Student: Which surface does this nanobody cover on its target, a DivIVA domain-containing protein from Actinomycetes?

Target: MSQYFQVGKVDLWNPSNRVAELFVRTSEAVAPLVGVPTGIGPMRADDYEIDLDVFVGFVDALVSQYRRSSHPILRSLLEGFLATALVLVDRADRDLPALRADAPLDPRDVSVGADGISPLGDAERLKQLAVAQARAMPR

Starting nanobody: QVQLQESGGGLVEAGGSLRLSCLGSGLTLGDLRMGWFRQAPGKEREFVASIRMIGNRTNYADSVKGRFTISRDNAKNTVYLQMSSLKPEDTAVYYCAGDTLLIPRVWGQGTQVTVSS

A model of the two together, with the target as the first chain:
């Protein structure tokens, strides 16, 4: 059995029930690190509707925590979730200020709350993992 | 090899029209956020127009609204900038660019547009 993560009419990801539940529970477990809601709605008819603005803000805050932290275990625990979440944000045609090295292509993509610049290497590692994970993330 | 190649630039009189094309090789432009930028001599590169992957939503710099139109033809793997009511201030090298959250921005080589008064 499988479920969908959706934004309106756009299907972002169609995982198995176990993987979907793990992703949702992980999002709830890490949300206190950034003190904002996840944006992942309750399951209805095997689907999760994502409030995209809320979800993007949640992921961006977590990316900021990941990049600012010098704690290797915190980074390790967040990394798999963040890589998966990045695929969802990418498929939803959105950007994350905390992950960007350059000005956004569309000026409207400038987001509030972006912190100072962290080493680019951490951002590239997350992007590389997300690219790899996307191959295992059916839509 | 991933490339964007602009074409359609040239010399045109003020009030005239020009259509720029941006052709993708080694990448599918329909999977990218696409945009046009321009750089006049001695100035910084500035945003002109963009078109989103989802819904083909567009955005324009205030200086070109109502005169320029960005569009895409995914069957031809091409993005266009239709320029009309051209002014000498539009004189610049025009670049197309494309990216996503995960794909680093790719720039074209640029095409010169010169608007004579």
């Amino acid at each position: 059995m499988s479920q969908y993560f959706q934004v309106g009419k756009v299907d972002l990801w169609n995982p198995s029930n176990r993987v979907a539940e793990l992703f949702v529970r992980t999002s709830e477990a890490v949300a206190p690190l950034v003190g904002v809601p996840t944006g992942i709605g309750p399951m209805r008819a095997d689907d999760y509707e994502i409030d995209l603005d809320v979800f993007v803000g949640f992921v961006d805050a977590l990316v900021s925590q990941y990049r600012r932290s010098s704690h290797p275990i915190l980074r390790s625990l967040l990394e798999g979730f963040l890589a998966t979440a990045l695929v969802l944000v990418d498929r939803a045609d959105r950007d994350l200020p905390a992950l960007r090295a350059d000005a956004p292509l569309d000026p409207r993509d400038v987001s509030v709350g972006a912190d100072g610049i962290s080493p680019l290497g951490d951002a590239e590692r997350l992007k590389q993992l997300a690219v790899a994970q996307a191959r295992a993330m059916p839509r | 090899q991933v490339q964007l190649q602009e074409s359609g630039g040239g010399l045109v009189e003020a009030g005239g029209s020009l259509r720029l094309s941006c052709l993708g090789s080694g990448l599918t432009l329909g999977d990218l956020r696409m945009g046009w930028f321009r750089q006049a001599p001695g100035k910084e590169r500035e945003f002109v127009a963009s078109i989103r992957m989802i819904g083909n939503r567009t955005n324009y710099a205030d200086s070109v609204k109502g005169r320029f139109t960005i569009s895409r033809d995914n069957a031809k793997n091409t993005v266009y900038l239709q320029m009309s009511s051209l002014k000498p201030e539009d004189t610049a090298v025009y670049y197309c660019a494309g990216d996503t959250l995960l794909i680093p921005r790719v720039w074209g080589q640029g095409t010169q547009v010169t608007v004579s008064s």

Tutor: It covers a helix and the following loop, from L86 to L99, where acidic D90, D93 and D95 lie among hydrophobic side chains. It also reaches target L105 to D109 and a helix bearing K127, A130 and V131. The structures and every effect on binding are computed, judged from modelled interfaces rather than measured. Numbering runs sequentially along each chain, without an antibody scheme.

Student: What do G35N, I54P and R105H do together?

Tutor: Binder G35 grazes target L105. I54, in CDR2, packs against target A92 and D93, its backbone hydrogen-bonding to D93. Binder R105 contacts target A103 and L105, near the like-charged R100. The design ranks worse, with no reliable pose. Proline lacks a backbone NH and may disrupt that hydrogen bond, but the substitutions cannot be separated.

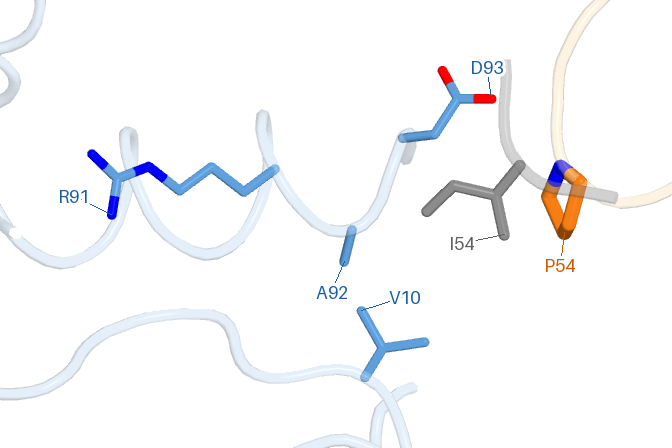
I54P near target A92 and D93, with the old side chain gray, the new one orange and target residues blue, as in all close-ups. The close-ups each come from a single predicted structure, whose polar contacts are dashed; the text counts only contacts that most of the models share.

Student: And R33I, R52L and N59G?

Tutor: R33, in CDR1, forms a salt bridge with target D95. In CDR2, R52 pairs with target D93, D106 and D109, while N59 hydrogen-bonds to D106 and rests against R108. This comes out far behind in the prediction, without a dependable placement. Stripping so many polar partners from an acidic surface is a plausible cause.

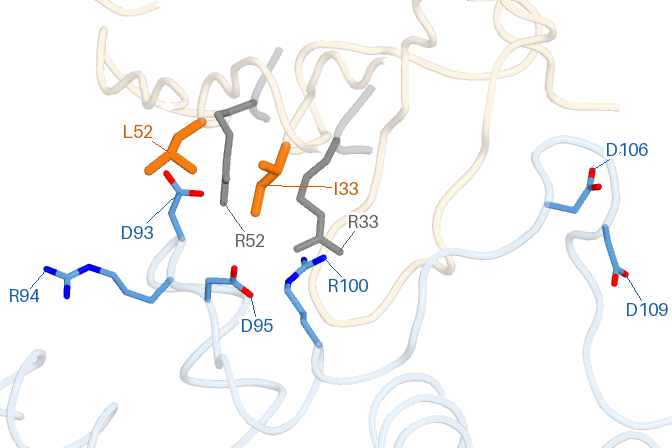
R52L and R33I with target D93, D95, D106 and D109.

Student: What about D31T?

Tutor: D31, in CDR1, has no lasting contact with the target. The ranking is essentially unchanged. Threonine makes none either, which probably explains it, and the starting nanobody remains the current lead.

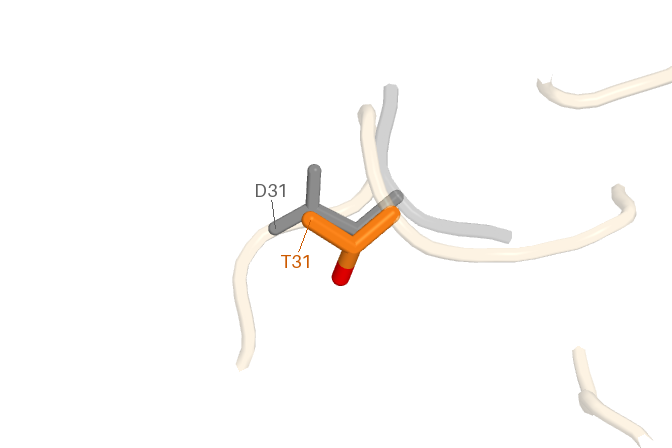
D31T, with no target residue near enough to draw.

Student: Suppose we combine R33Q, I54V and L102N?

Tutor: R33 pairs with target D95, and I54 lies against A92 and D93. L102, in CDR3, nestles against target L86, D90, K127, A130 and V131. The design ranks far worse, and no pose is trustworthy. Asparagine probably suits that largely hydrophobic patch poorly, though the lost charge or smaller valine could also matter.

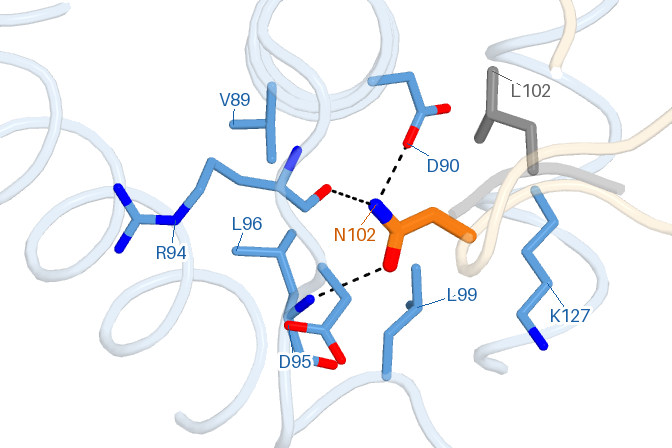
L102N amid target V89, D90, L96, L99 and K127.

Student: What happens with M53K?

Tutor: M53, in CDR2, leans on target D93 and hydrogen-bonds to it through the backbone. The modelled interface improves. Lysine keeps those contacts and adds a salt bridge to target D90 and a hydrogen bond to its backbone. That charge pairing apparently outweighs the loss of binder F37, F47 and S50 contacts with target L105, P107 and D106. This becomes the current lead.

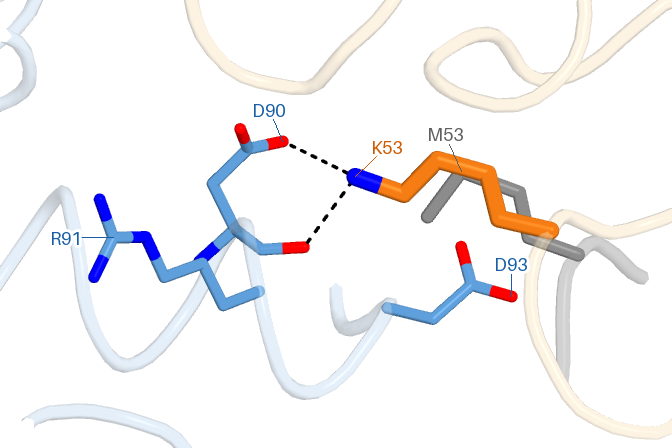
M53K beside target D90, R91 and D93.

Student: How does I54R fare on top of that?

Tutor: I54 still has its packing on target A92 and D93 and its backbone hydrogen bond. The design ranks worse. Arginine loses these contacts and sits near target R139, so lost packing, perhaps with some repulsion, is the likely cost.

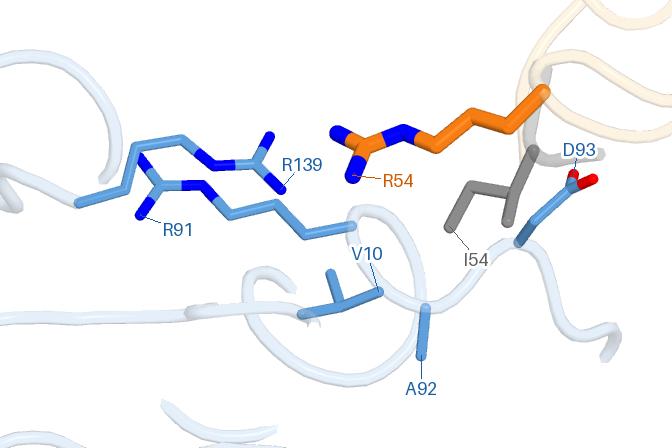
I54R with target A92, D93 and R139.

Student: And R52L, T100Y and L101I?

Tutor: R52 now centres on target D93, with packing, a salt bridge and a hydrogen bond. In CDR3, T100 only brushes target D90, while L101 sits among V89, D90, D95, L96 and L99, its backbone bonded to D90. The modelled interface deteriorates sharply, leaving no credible pose. Isoleucine's different branching or tyrosine's bulk may spoil the fit, and R52's polar contacts are given up too.

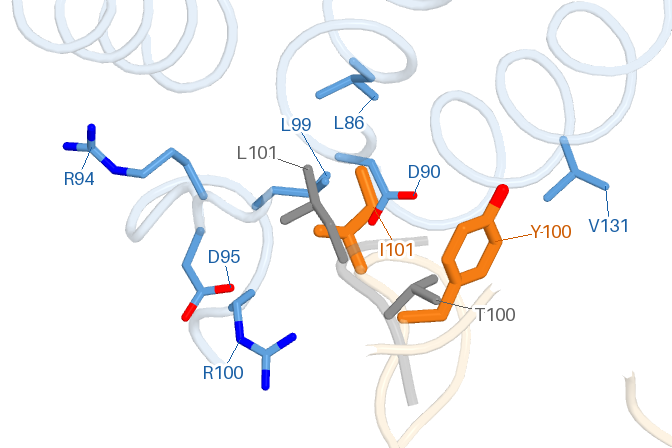
L101I and T100Y near target L86, D90, D95 and L99.

Student: What about R33S, I54L and R57K?

Tutor: R33 bridges to target D95, I54 rests on A92 and D93, and R57, in CDR2, skims D93. The design comes out behind in the prediction. Serine only grazes D93, and K57 has no stable contact. Leucine keeps the packing but loses the backbone bond, while R52's packing and K53's backbone bond to D93 also go. The hold on this acidic loop seems to loosen generally.

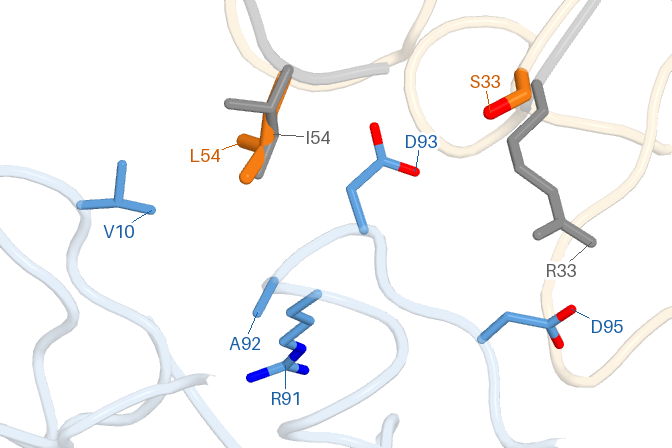
I54L and R33S near target A92, D93 and D95.

Student: Then I54N, R57T and L101N?

Tutor: I54 packs against target A92 and D93, R57 lightly touches D93, and L101 fills the hollow by V89, L96 and L99. This ranks worse, and the pose moves. N54 hardly reaches D93, and T57 makes no steady contact. N101 keeps the backbone bond to target D90 and adds a bond to R94's backbone, but loses the packing. Hydrogen bonding seems a poor replacement for hydrophobic fit here.

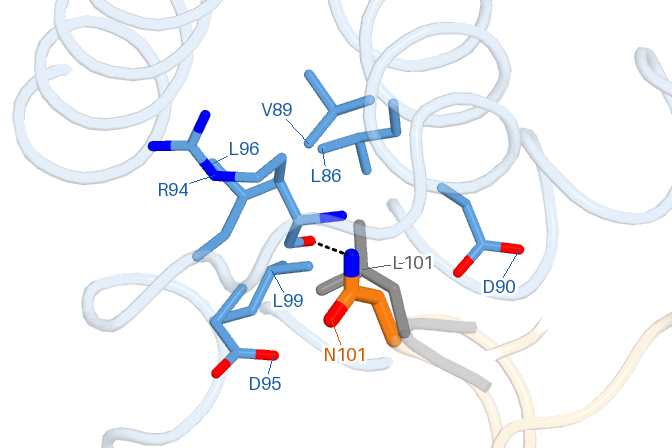
L101N among target V89, D90, R94, L96 and L99.

Student: What does R57Y do alone?

Tutor: R57 has just that glancing contact with target D93. The modelled interface deteriorates. Tyrosine finds no lasting partner, and so small a contact change does not really explain the result.

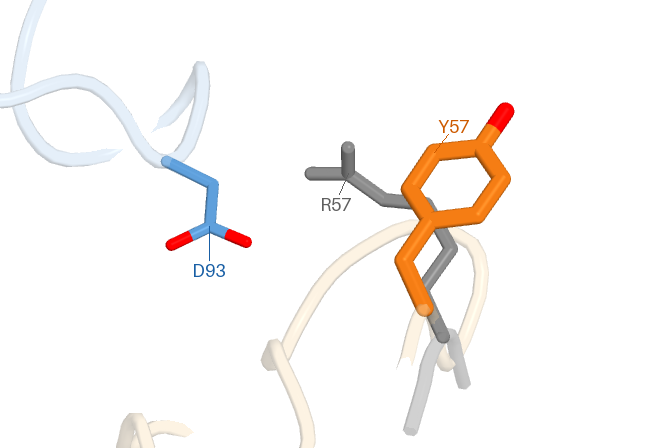
R57Y with target D93.

Student: How about R52S, K53R and T100N?

Tutor: R52 pairs with target D93, K53 pairs with D90 and contacts D93, and T100 brushes D90. The design ranks far worse. R53 bridges to both aspartates, though near target R139, and N100 packs against D90. But S52 scarcely reaches D93, the pose shifts, and I54 loses its contacts. A disturbed CDR2 fit may outweigh the added salt bridge.

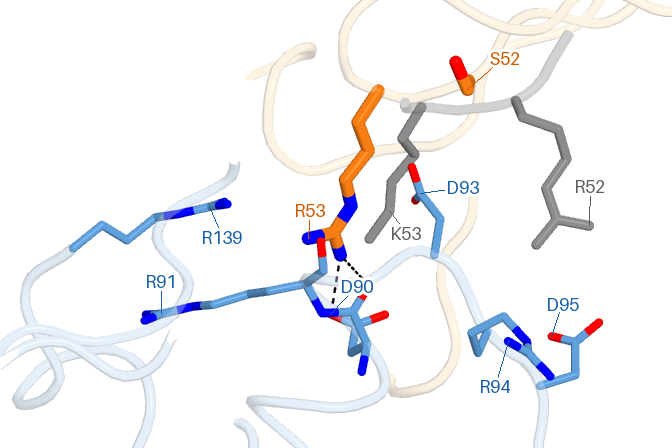
K53R and R52S with target D90, D93 and R139.

Student: And T100Y, L101S and L102I, all in CDR3?

Tutor: T100 grazes target D90, while the leucines cover the hydrophobic surface around V89, L96, L86 and V131. This falls far behind in the prediction, with no convincing pose. Shrinking one leucine and reshaping the other probably undermines the packing, though tyrosine may contribute.

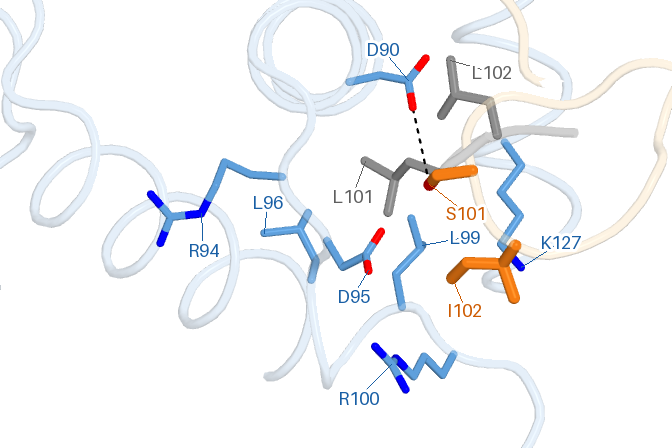
L101S and L102I near target D90, L96, L99 and K127.

Student: What about I54K?

Tutor: Isoleucine there lies against target A92 and D93, with its backbone bonded to D93. The design ranks far worse. Lysine holds no steady contact. As with arginine, a long charged side chain seems unable to replace compact hydrophobic packing, even beside an aspartate.

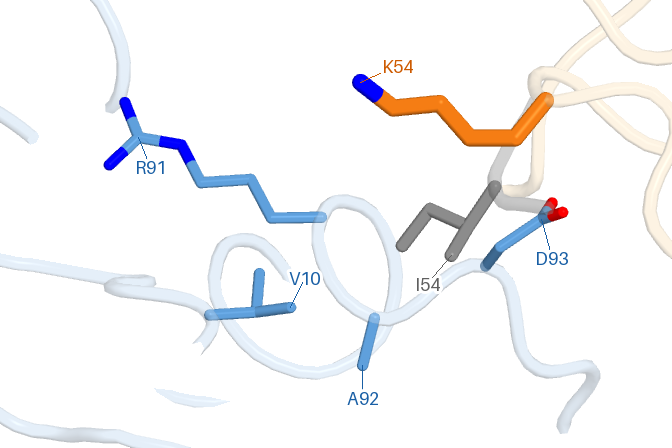
I54K near target V10, R91, A92 and D93.

Student: What follows from G30S, D99H and T100N?

Tutor: In the current lead, binder G30 and D99 have no steady target contact, and T100 just skims target D90. The design comes out ahead in the prediction. S30 and H99 still lack lasting contacts, but N100 hydrogen-bonds to D90 and packs against it, and R33 gains a salt bridge to target D93. The amide may help, as may removing a negative charge near an acidic surface. Neither is isolated, and T100N also appeared in a design that ranked far worse. All three substitutions join the current lead.

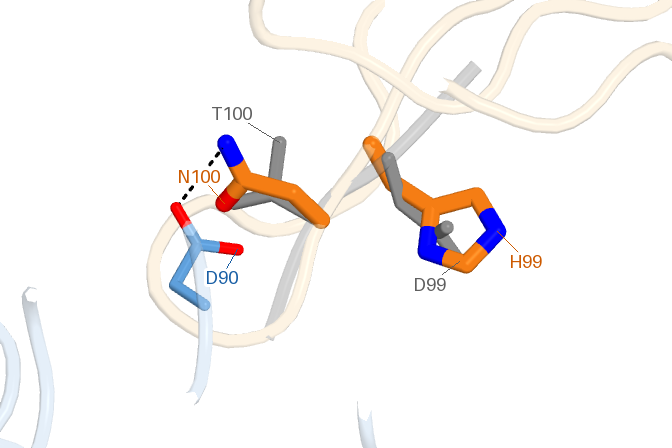
T100N and D99H with target D90.

Student: And R52Y?

Tutor: R52 packs against target D93, forms a salt bridge with it and hydrogen-bonds to its backbone. The ranking stays about level. Tyrosine keeps only the packing, suggesting that a large side chain can serve here without a charge. The current lead keeps arginine.

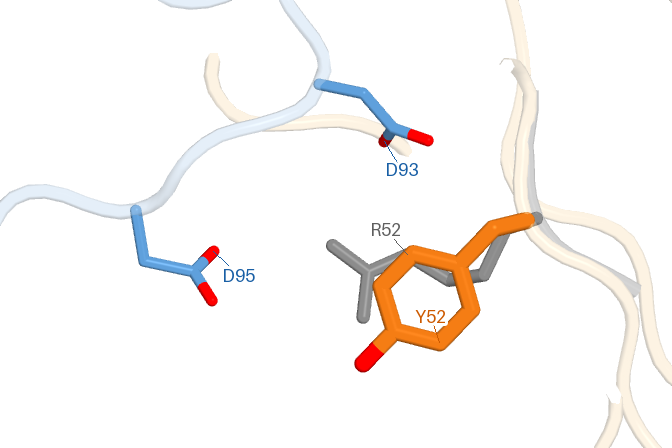
R52Y beside target D93 and D95.

Student: What about R33W, I54R and L101Q?

Tutor: R33 now bridges target D93 and D95, I54 rests on A92 and D93, and L101 occupies the hollow by V89, L96 and L99. The modelled interface deteriorates greatly, and no pose is reliable. I54R was already unfavorable alone, and losing R33's charge and L101's hydrophobic character probably compounds it.

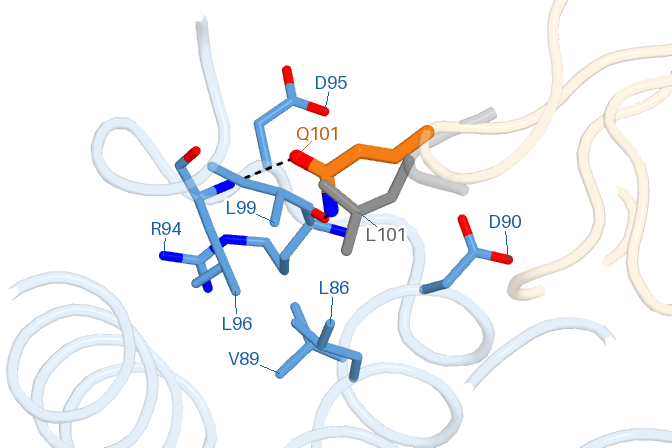
L101Q among target V89, D90, L96 and L99.

Student: Which design is best overall?

Tutor: The one carrying G30S, M53K, D99H and T100N. It ranks far better than the start, with moderate confidence in its predicted interface.

Final nanobody: QVQLQESGGGLVEAGGSLRLSCLGSGLTLSDLRMGWFRQAPGKEREFVASIRKIGNRTNYADSVKGRFTISRDNAKNTVYLQMSSLKPEDTAVYYCAGHNLLIPRVWGQGTQVTVSS

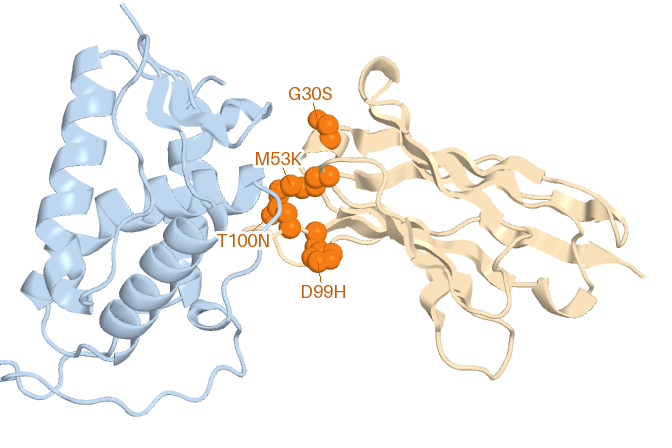
The final complex, with the target pale blue, the binder pale orange and side chains that differ from the start as orange spheres.

Student: So what does this target want from a binder?

Tutor: The predictions favor positive and polar partners for its aspartates: binder K53 and N100 at target D90, and R33 at D93 and D95. Position 52 accepts a large side chain, arginine or tyrosine, against D93. Alongside these, they favor hydrophobic packing, with I54 on target A92 and D93, L101 by V89, L96 and L99, and L102 by L86, A130 and V131. The support for R33, N100 and the leucines comes from contacts and combined substitutions, so it is less direct.

The predictions argue against lysine or arginine at 54 and tyrosine at 57 and, more tentatively, against removing R33's charge, shrinking 52 or making either leucine polar. Positive charge appears to pay where it reaches an aspartate without sacrificing packing.